Q: What is the target, and where does the binder sit on it?

A: It is an antirepressor from Gammaproteobacteria, possibly just one domain. The binder, a nanobody, sits on a patch of helices and adjoining loops.

Q: Here is the target: MSAIEKAVKIVGSQTALAQILGVKQAHVWNWLHIHKRSPAKYIRRISSATKGQVTESDLLQDHETSIDH

And the starting nanobody: QVQLQESGGGLVQPGGSLRLSCAASGFTFSKYNMYWVRQAPEKGLEWVSTIFYDGKFTYYKDSVKGRFTVSRDNAKNTLYLQMNSLKPEDAAQYYCAKLDYSRYFDSSGFDDIDYRGQGTQVTVSS

The two are predicted to dock like this:
């Protein structure tokens, strides 16, 4: 399970995370299903939304594990 | 065995109030964030509210902010949803849910199957 997926589960839903970040739910869907990671500019805010239960390092690790060739 | 049992639903008029309860057993309730979700006919599950394990942080779907209040009593293993100013759009089967998030940091062998109860029906008559 990617860190972005865990963050979505912790806050409650794709809609919940989108509301917290001020983005469209479709953007969160793309992060989960297409990219398997969040954009770097949201990493700190996502970690804060989970109250640190998903760390910035966890979210950064998604970039290393989700790179397709 | 994780068990969740919702109660407190019923029929109310628009503008009315209901208080839902969720009795939890089979796990350490105070270690887990809890969630309210709902499902109307012909719709998928819809997230309503989140409350963190210690009760200090909450999130709400925008359409229920200011009308719904989630709370928990960790000493009684009970989750609550106070629903005020109910609208026809709030009519649904309401479920409490438990997610397992402890595996992010530690492979503890916890089952990561998400759990919910049988639900309680909220009906808002016009």

What holds them together?

A: All structures and outcomes here are computed, not measured. Numbering is sequential along each chain, with no antibody scheme.

In the binder's CDR2, T50, F52, F57 and Y59 cover target I10, V11, I20 and A49 to K51. CDR1's Y35 hydrogen-bonds to the backbone of target K9 and I10. Framework W47 rests on target G12, S13 and A16, while Y60 and D62 hydrogen-bond to target Q19. CDR3 reaches target M1, K6, K9 and I10.

Q: Does the binder edit Y59F weaken or strengthen the association?

A: It is predicted to weaken it greatly. Y59 lies against target V11 and I20 and hydrogen-bonds to the A49 backbone. Phenylalanine lacks the hydroxyl, and no reliable pose emerges, suggesting that this bond matters.

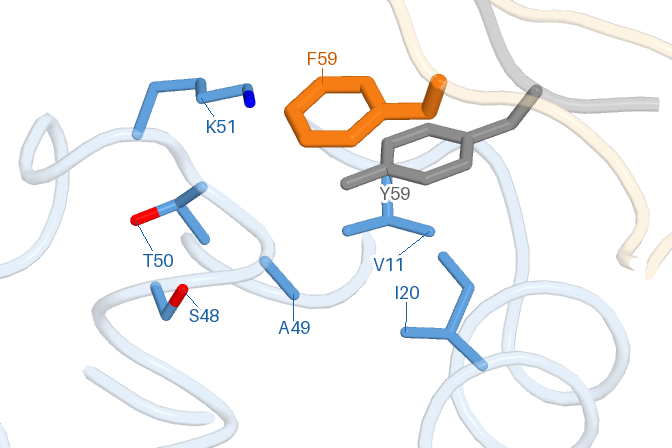
Y59F near target V11, I20 and S48 to K51, with the old side chain gray, the new orange and target residues blue. Throughout, dashed lines are the polar contacts of just the one model drawn; the text follows the consensus of the predictions, so the two can differ.

Q: Does F57T improve affinity?

A: Yes, predicted affinity improves, making this the running best. F57 leans on target K51, which the smaller threonine only grazes, and binder N33 gains a hydrogen bond to target Q53. Removing the ring may let neighbouring residues settle better.

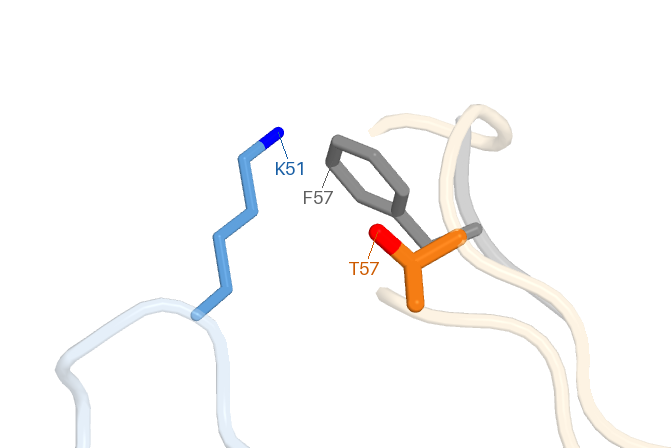
F57T beside target K51.

Q: Does F52W+Y59M damage the interface?

A: Yes, modelled binding suffers badly, with no dependable pose. Binder F52 fits against target I10, A49, T50 and K51. Tryptophan may fit poorly there, and methionine cannot replace Y59's hydroxyl, but this design cannot separate the two effects.

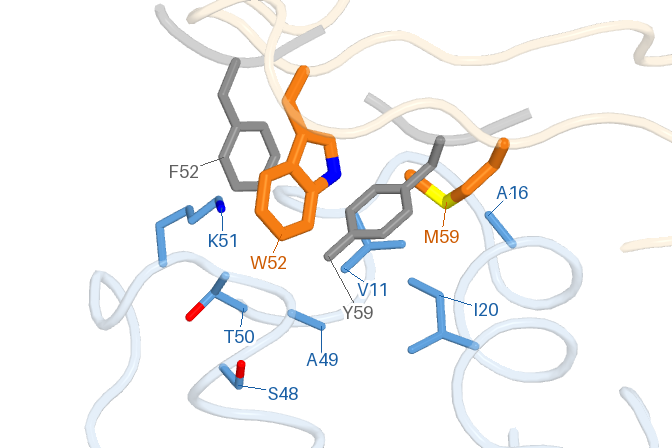
F52W+Y59M among target V11, A16, I20 and S48 to K51.

Q: Is K56Q+Y59F better, worse or the same as the running best?

A: Worse, by prediction. Position 56 makes no lasting target contact either way. In a shifted pose, F59 touches target V11, I20 and A49 but lacks the backbone hydrogen bond, hinting that packing alone is insufficient.

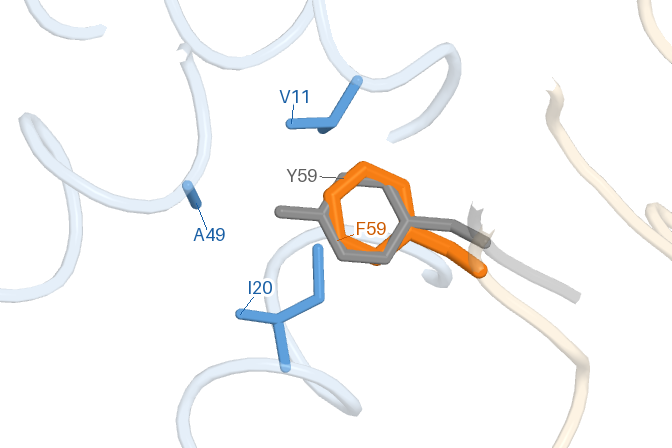
Y59F against target V11, I20 and A49.

Q: Weaker or stronger: the binder with F52L+S108R?

A: Much weaker, as computed, and it cannot be placed with confidence. S108 has no stable target contact, so suspicion falls on losing F52's ring, though this pair does not isolate it.

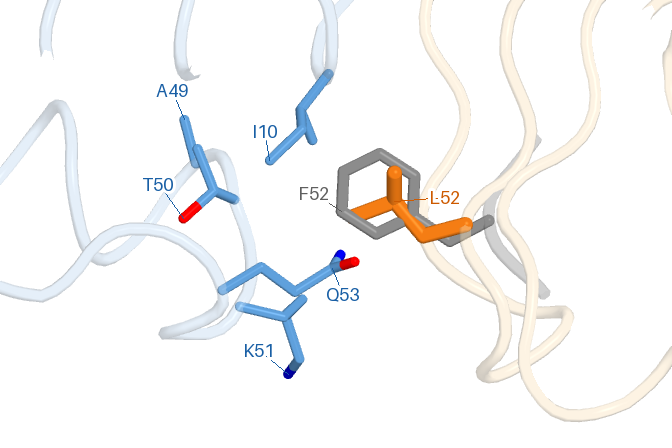
F52L near target I10, A49 to K51 and Q53.

Q: Does F52Y weaken or strengthen the association?

A: It sharply weakens the predicted association, leaving no trustworthy pose. Tyrosine adds only a hydroxyl to the ring lying between target I10 and K51, so this spot seems sensitive to extra length or polarity.

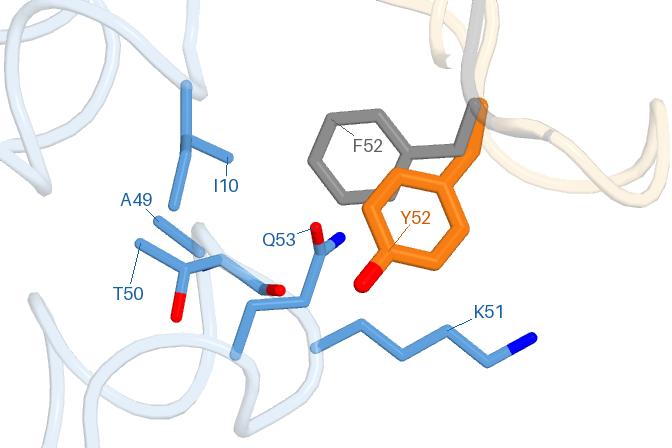
F52Y laid onto the earlier pose, near target I10, A49 to K51 and Q53.

Q: Does F52L alone improve affinity?

A: No, expected affinity drops steeply even without S108R, and the pose is again uncertain. Leucine is hydrophobic, but its branched shape probably cannot reproduce the flat ring's packing.

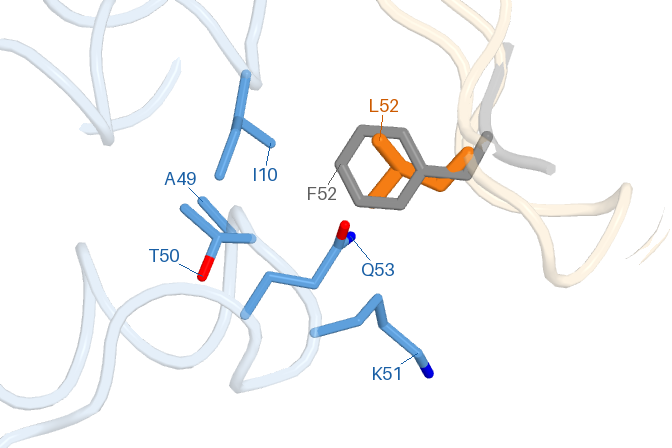
F52L beside target I10, A49 to K51 and Q53.

Q: Does D100S damage the interface?

A: No, predicted binding holds about level. In CDR3, D100 just brushes target K9 and serine makes no persistent contact, so little appears to be lost. The running best keeps D100.

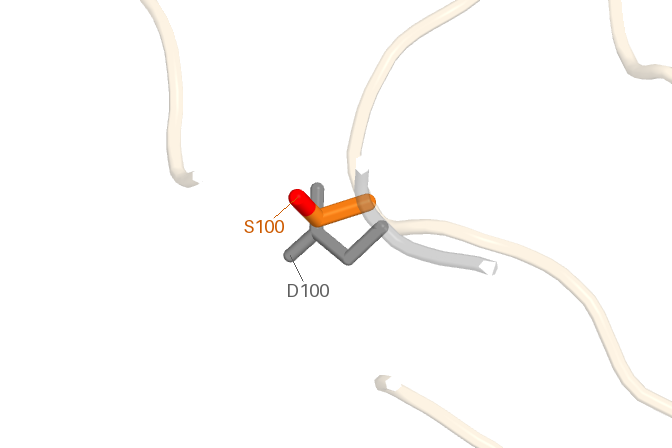
D100S, with no target residue close enough to draw.

Q: Is T50D better, worse or the same?

A: Far worse in the prediction, with no reliable pose. Binder T50 nestles against target V11 and hydrogen-bonds to its backbone. Aspartate removes a hydrogen-bond donor and probably buries a charge.

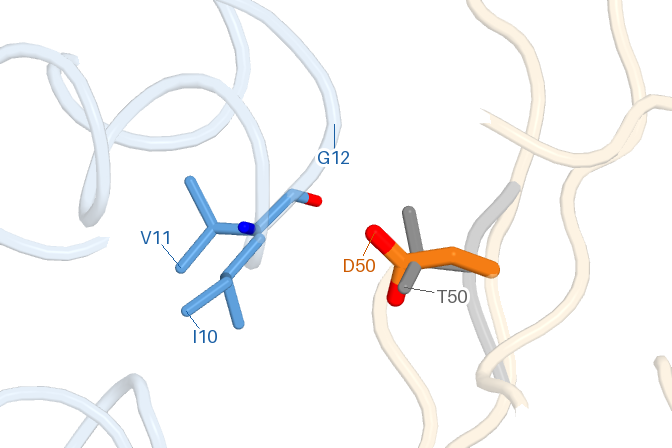
T50D laid onto the earlier pose, by target I10, V11 and G12.

Q: Weaker or stronger with T50V?

A: Much weaker, as modelled, again without a convincing pose. Valine is about threonine's size but has a methyl in place of the hydroxyl, which points to the bond with target V11 as the important feature.

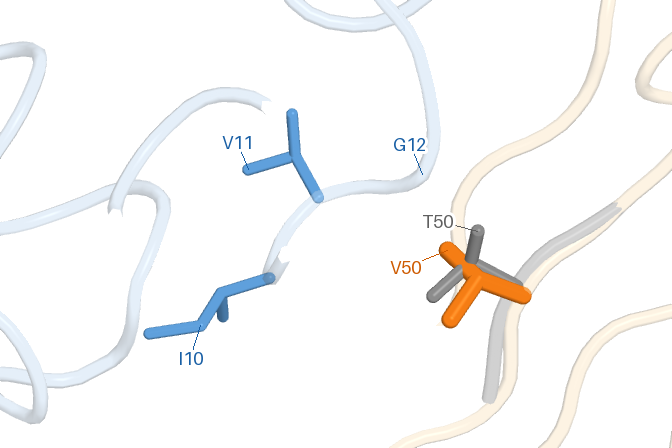
T50V laid onto the earlier pose, by target I10, V11 and G12.

Q: Does F110Y weaken or strengthen the association?

A: It is predicted to do neither. Neither ring keeps contact with the target from this CDR3 position, so the added hydroxyl presumably matters little. The edit is not kept.

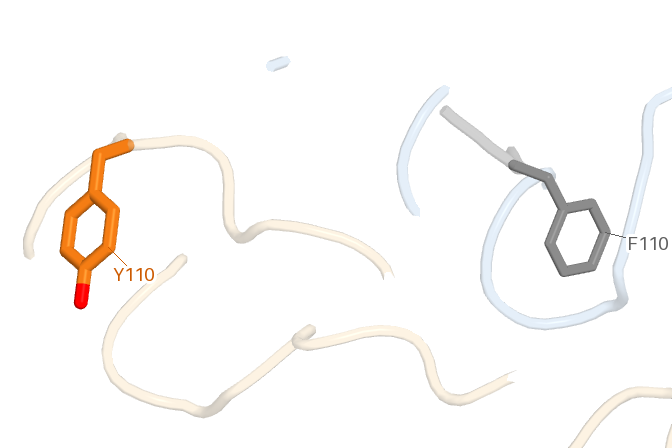
F110Y, with the old binder laid onto the new pose and no target residue near enough to draw.

Q: Does L99R+D100S improve affinity?

A: Yes, computed affinity improves, and both edits join F57T in the running best. L99 simply rests against target K9. In a shifted pose, R99 keeps that contact and hydrogen-bonds to the backbone of target K9 and G12, while S100 has no steady partner. Since D100S alone changes little, the gain probably comes from arginine, whose long side chain can carry donors to backbone carbonyls.

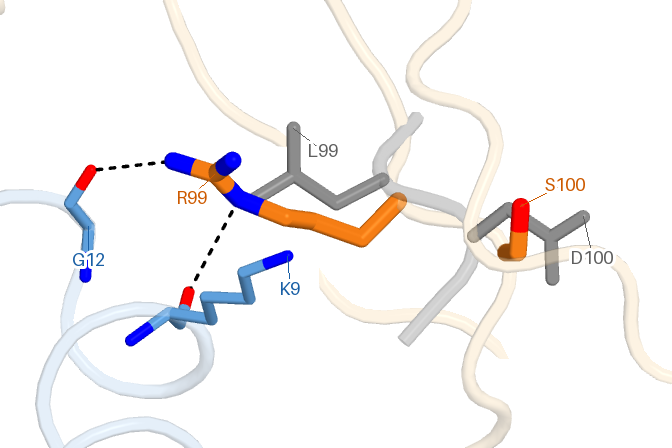
L99R+D100S near target K9 and G12.

Q: Does I113Y damage the interface?

A: No, it is expected to benefit binding, and it joins the running best. Neither residue at this CDR3 position steadily touches the target, and binder F52 loses its contact with target A49. The contacts do not explain the gain.

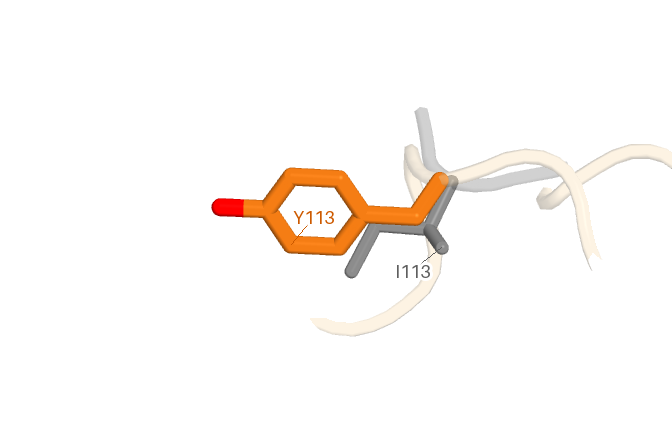
I113Y, with no target residue close enough to draw.

Q: Is F52R better, worse or the same?

A: Far worse, as computed, with no dependable pose. It trades the ring against target I10, T50 and K51 for a flexible, positive side chain, plausibly a poor neighbour for both isoleucine and lysine.

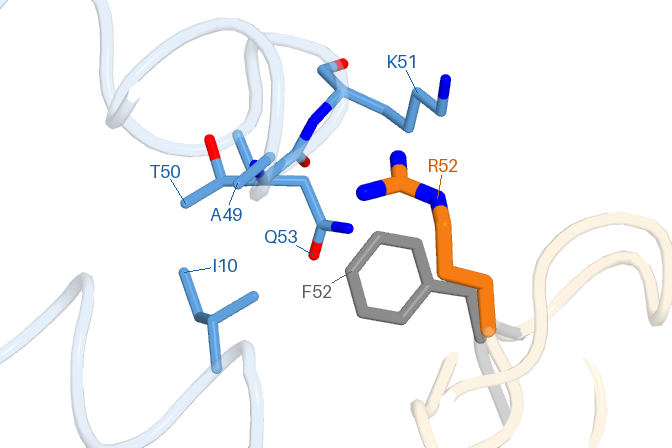
F52R laid onto the earlier pose, near target I10, A49 to K51 and Q53.

Q: Weaker or stronger with Y53D?

A: Neither, by prediction, and it is not carried forward. Both residues only skim target Q53. Binder R99 now sits close to the like charge of target K9, with no evident net cost.

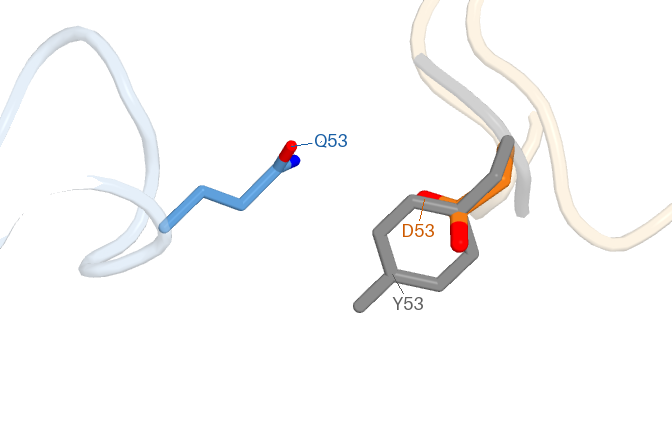
Y53D beside target Q53.

Q: Does F52Y+Y59L weaken or strengthen the association?

A: It greatly weakens the modelled association. Y52 keeps the contacts with target I10, T50 and K51 and gains a hydrogen bond to the A49 backbone. L59 still touches target V11 and I20 but loses both packing and bond at A49. A bond from position 52 apparently does not compensate, though either edit could cause the loss.

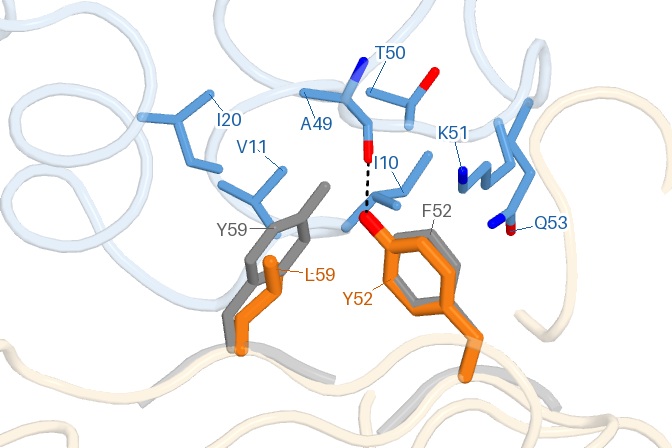
F52Y+Y59L among target I10, V11, I20, A49 to K51 and Q53.

Q: Which design is best overall?

A: The one with F57T+L99R+D100S+I113Y, which has a confidently modelled interface and is predicted to bind far better than the start.

Its sequence is: QVQLQESGGGLVQPGGSLRLSCAASGFTFSKYNMYWVRQAPEKGLEWVSTIFYDGKTTYYKDSVKGRFTVSRDNAKNTLYLQMNSLKPEDAAQYYCAKRSYSRYFDSSGFDDYDYRGQGTQVTVSS

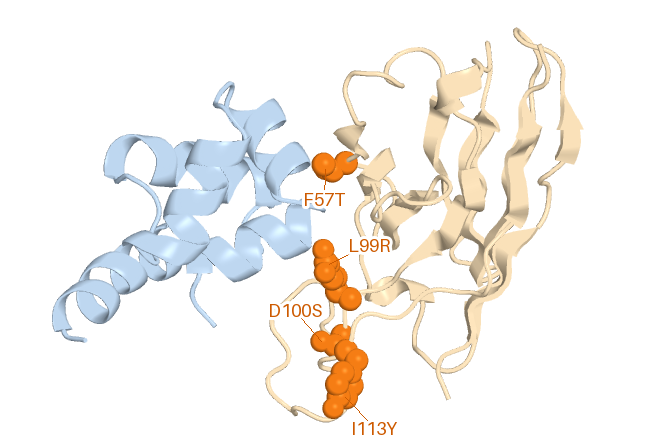
The final complex, with the target pale blue, the binder pale orange and side chains that differ from the start as orange spheres.

Q: What does this target want from a binder?

A: The predictions favor hydrogen bonds to its backbone, surrounded by close packing. On the binder, that means threonine at 50 for target V11, tyrosine at 59 for target A49, and arginine at 99, tested only alongside S100, for target K9 and G12. Position 52 does best with phenylalanine against target I10, T50 and K51. Threonine is preferred to phenylalanine at 57, and tyrosine helps at 113 for unclear reasons. Binder N33, Y35, W47, Y60, D62 and F105 also make contacts, but no design tests them.

The edits tried singly at 53, 100 and 110 make little difference. The predictions argue against losing the hydroxyl at binder 50 or 59, and against making position 52 larger, more polar or non-aromatic.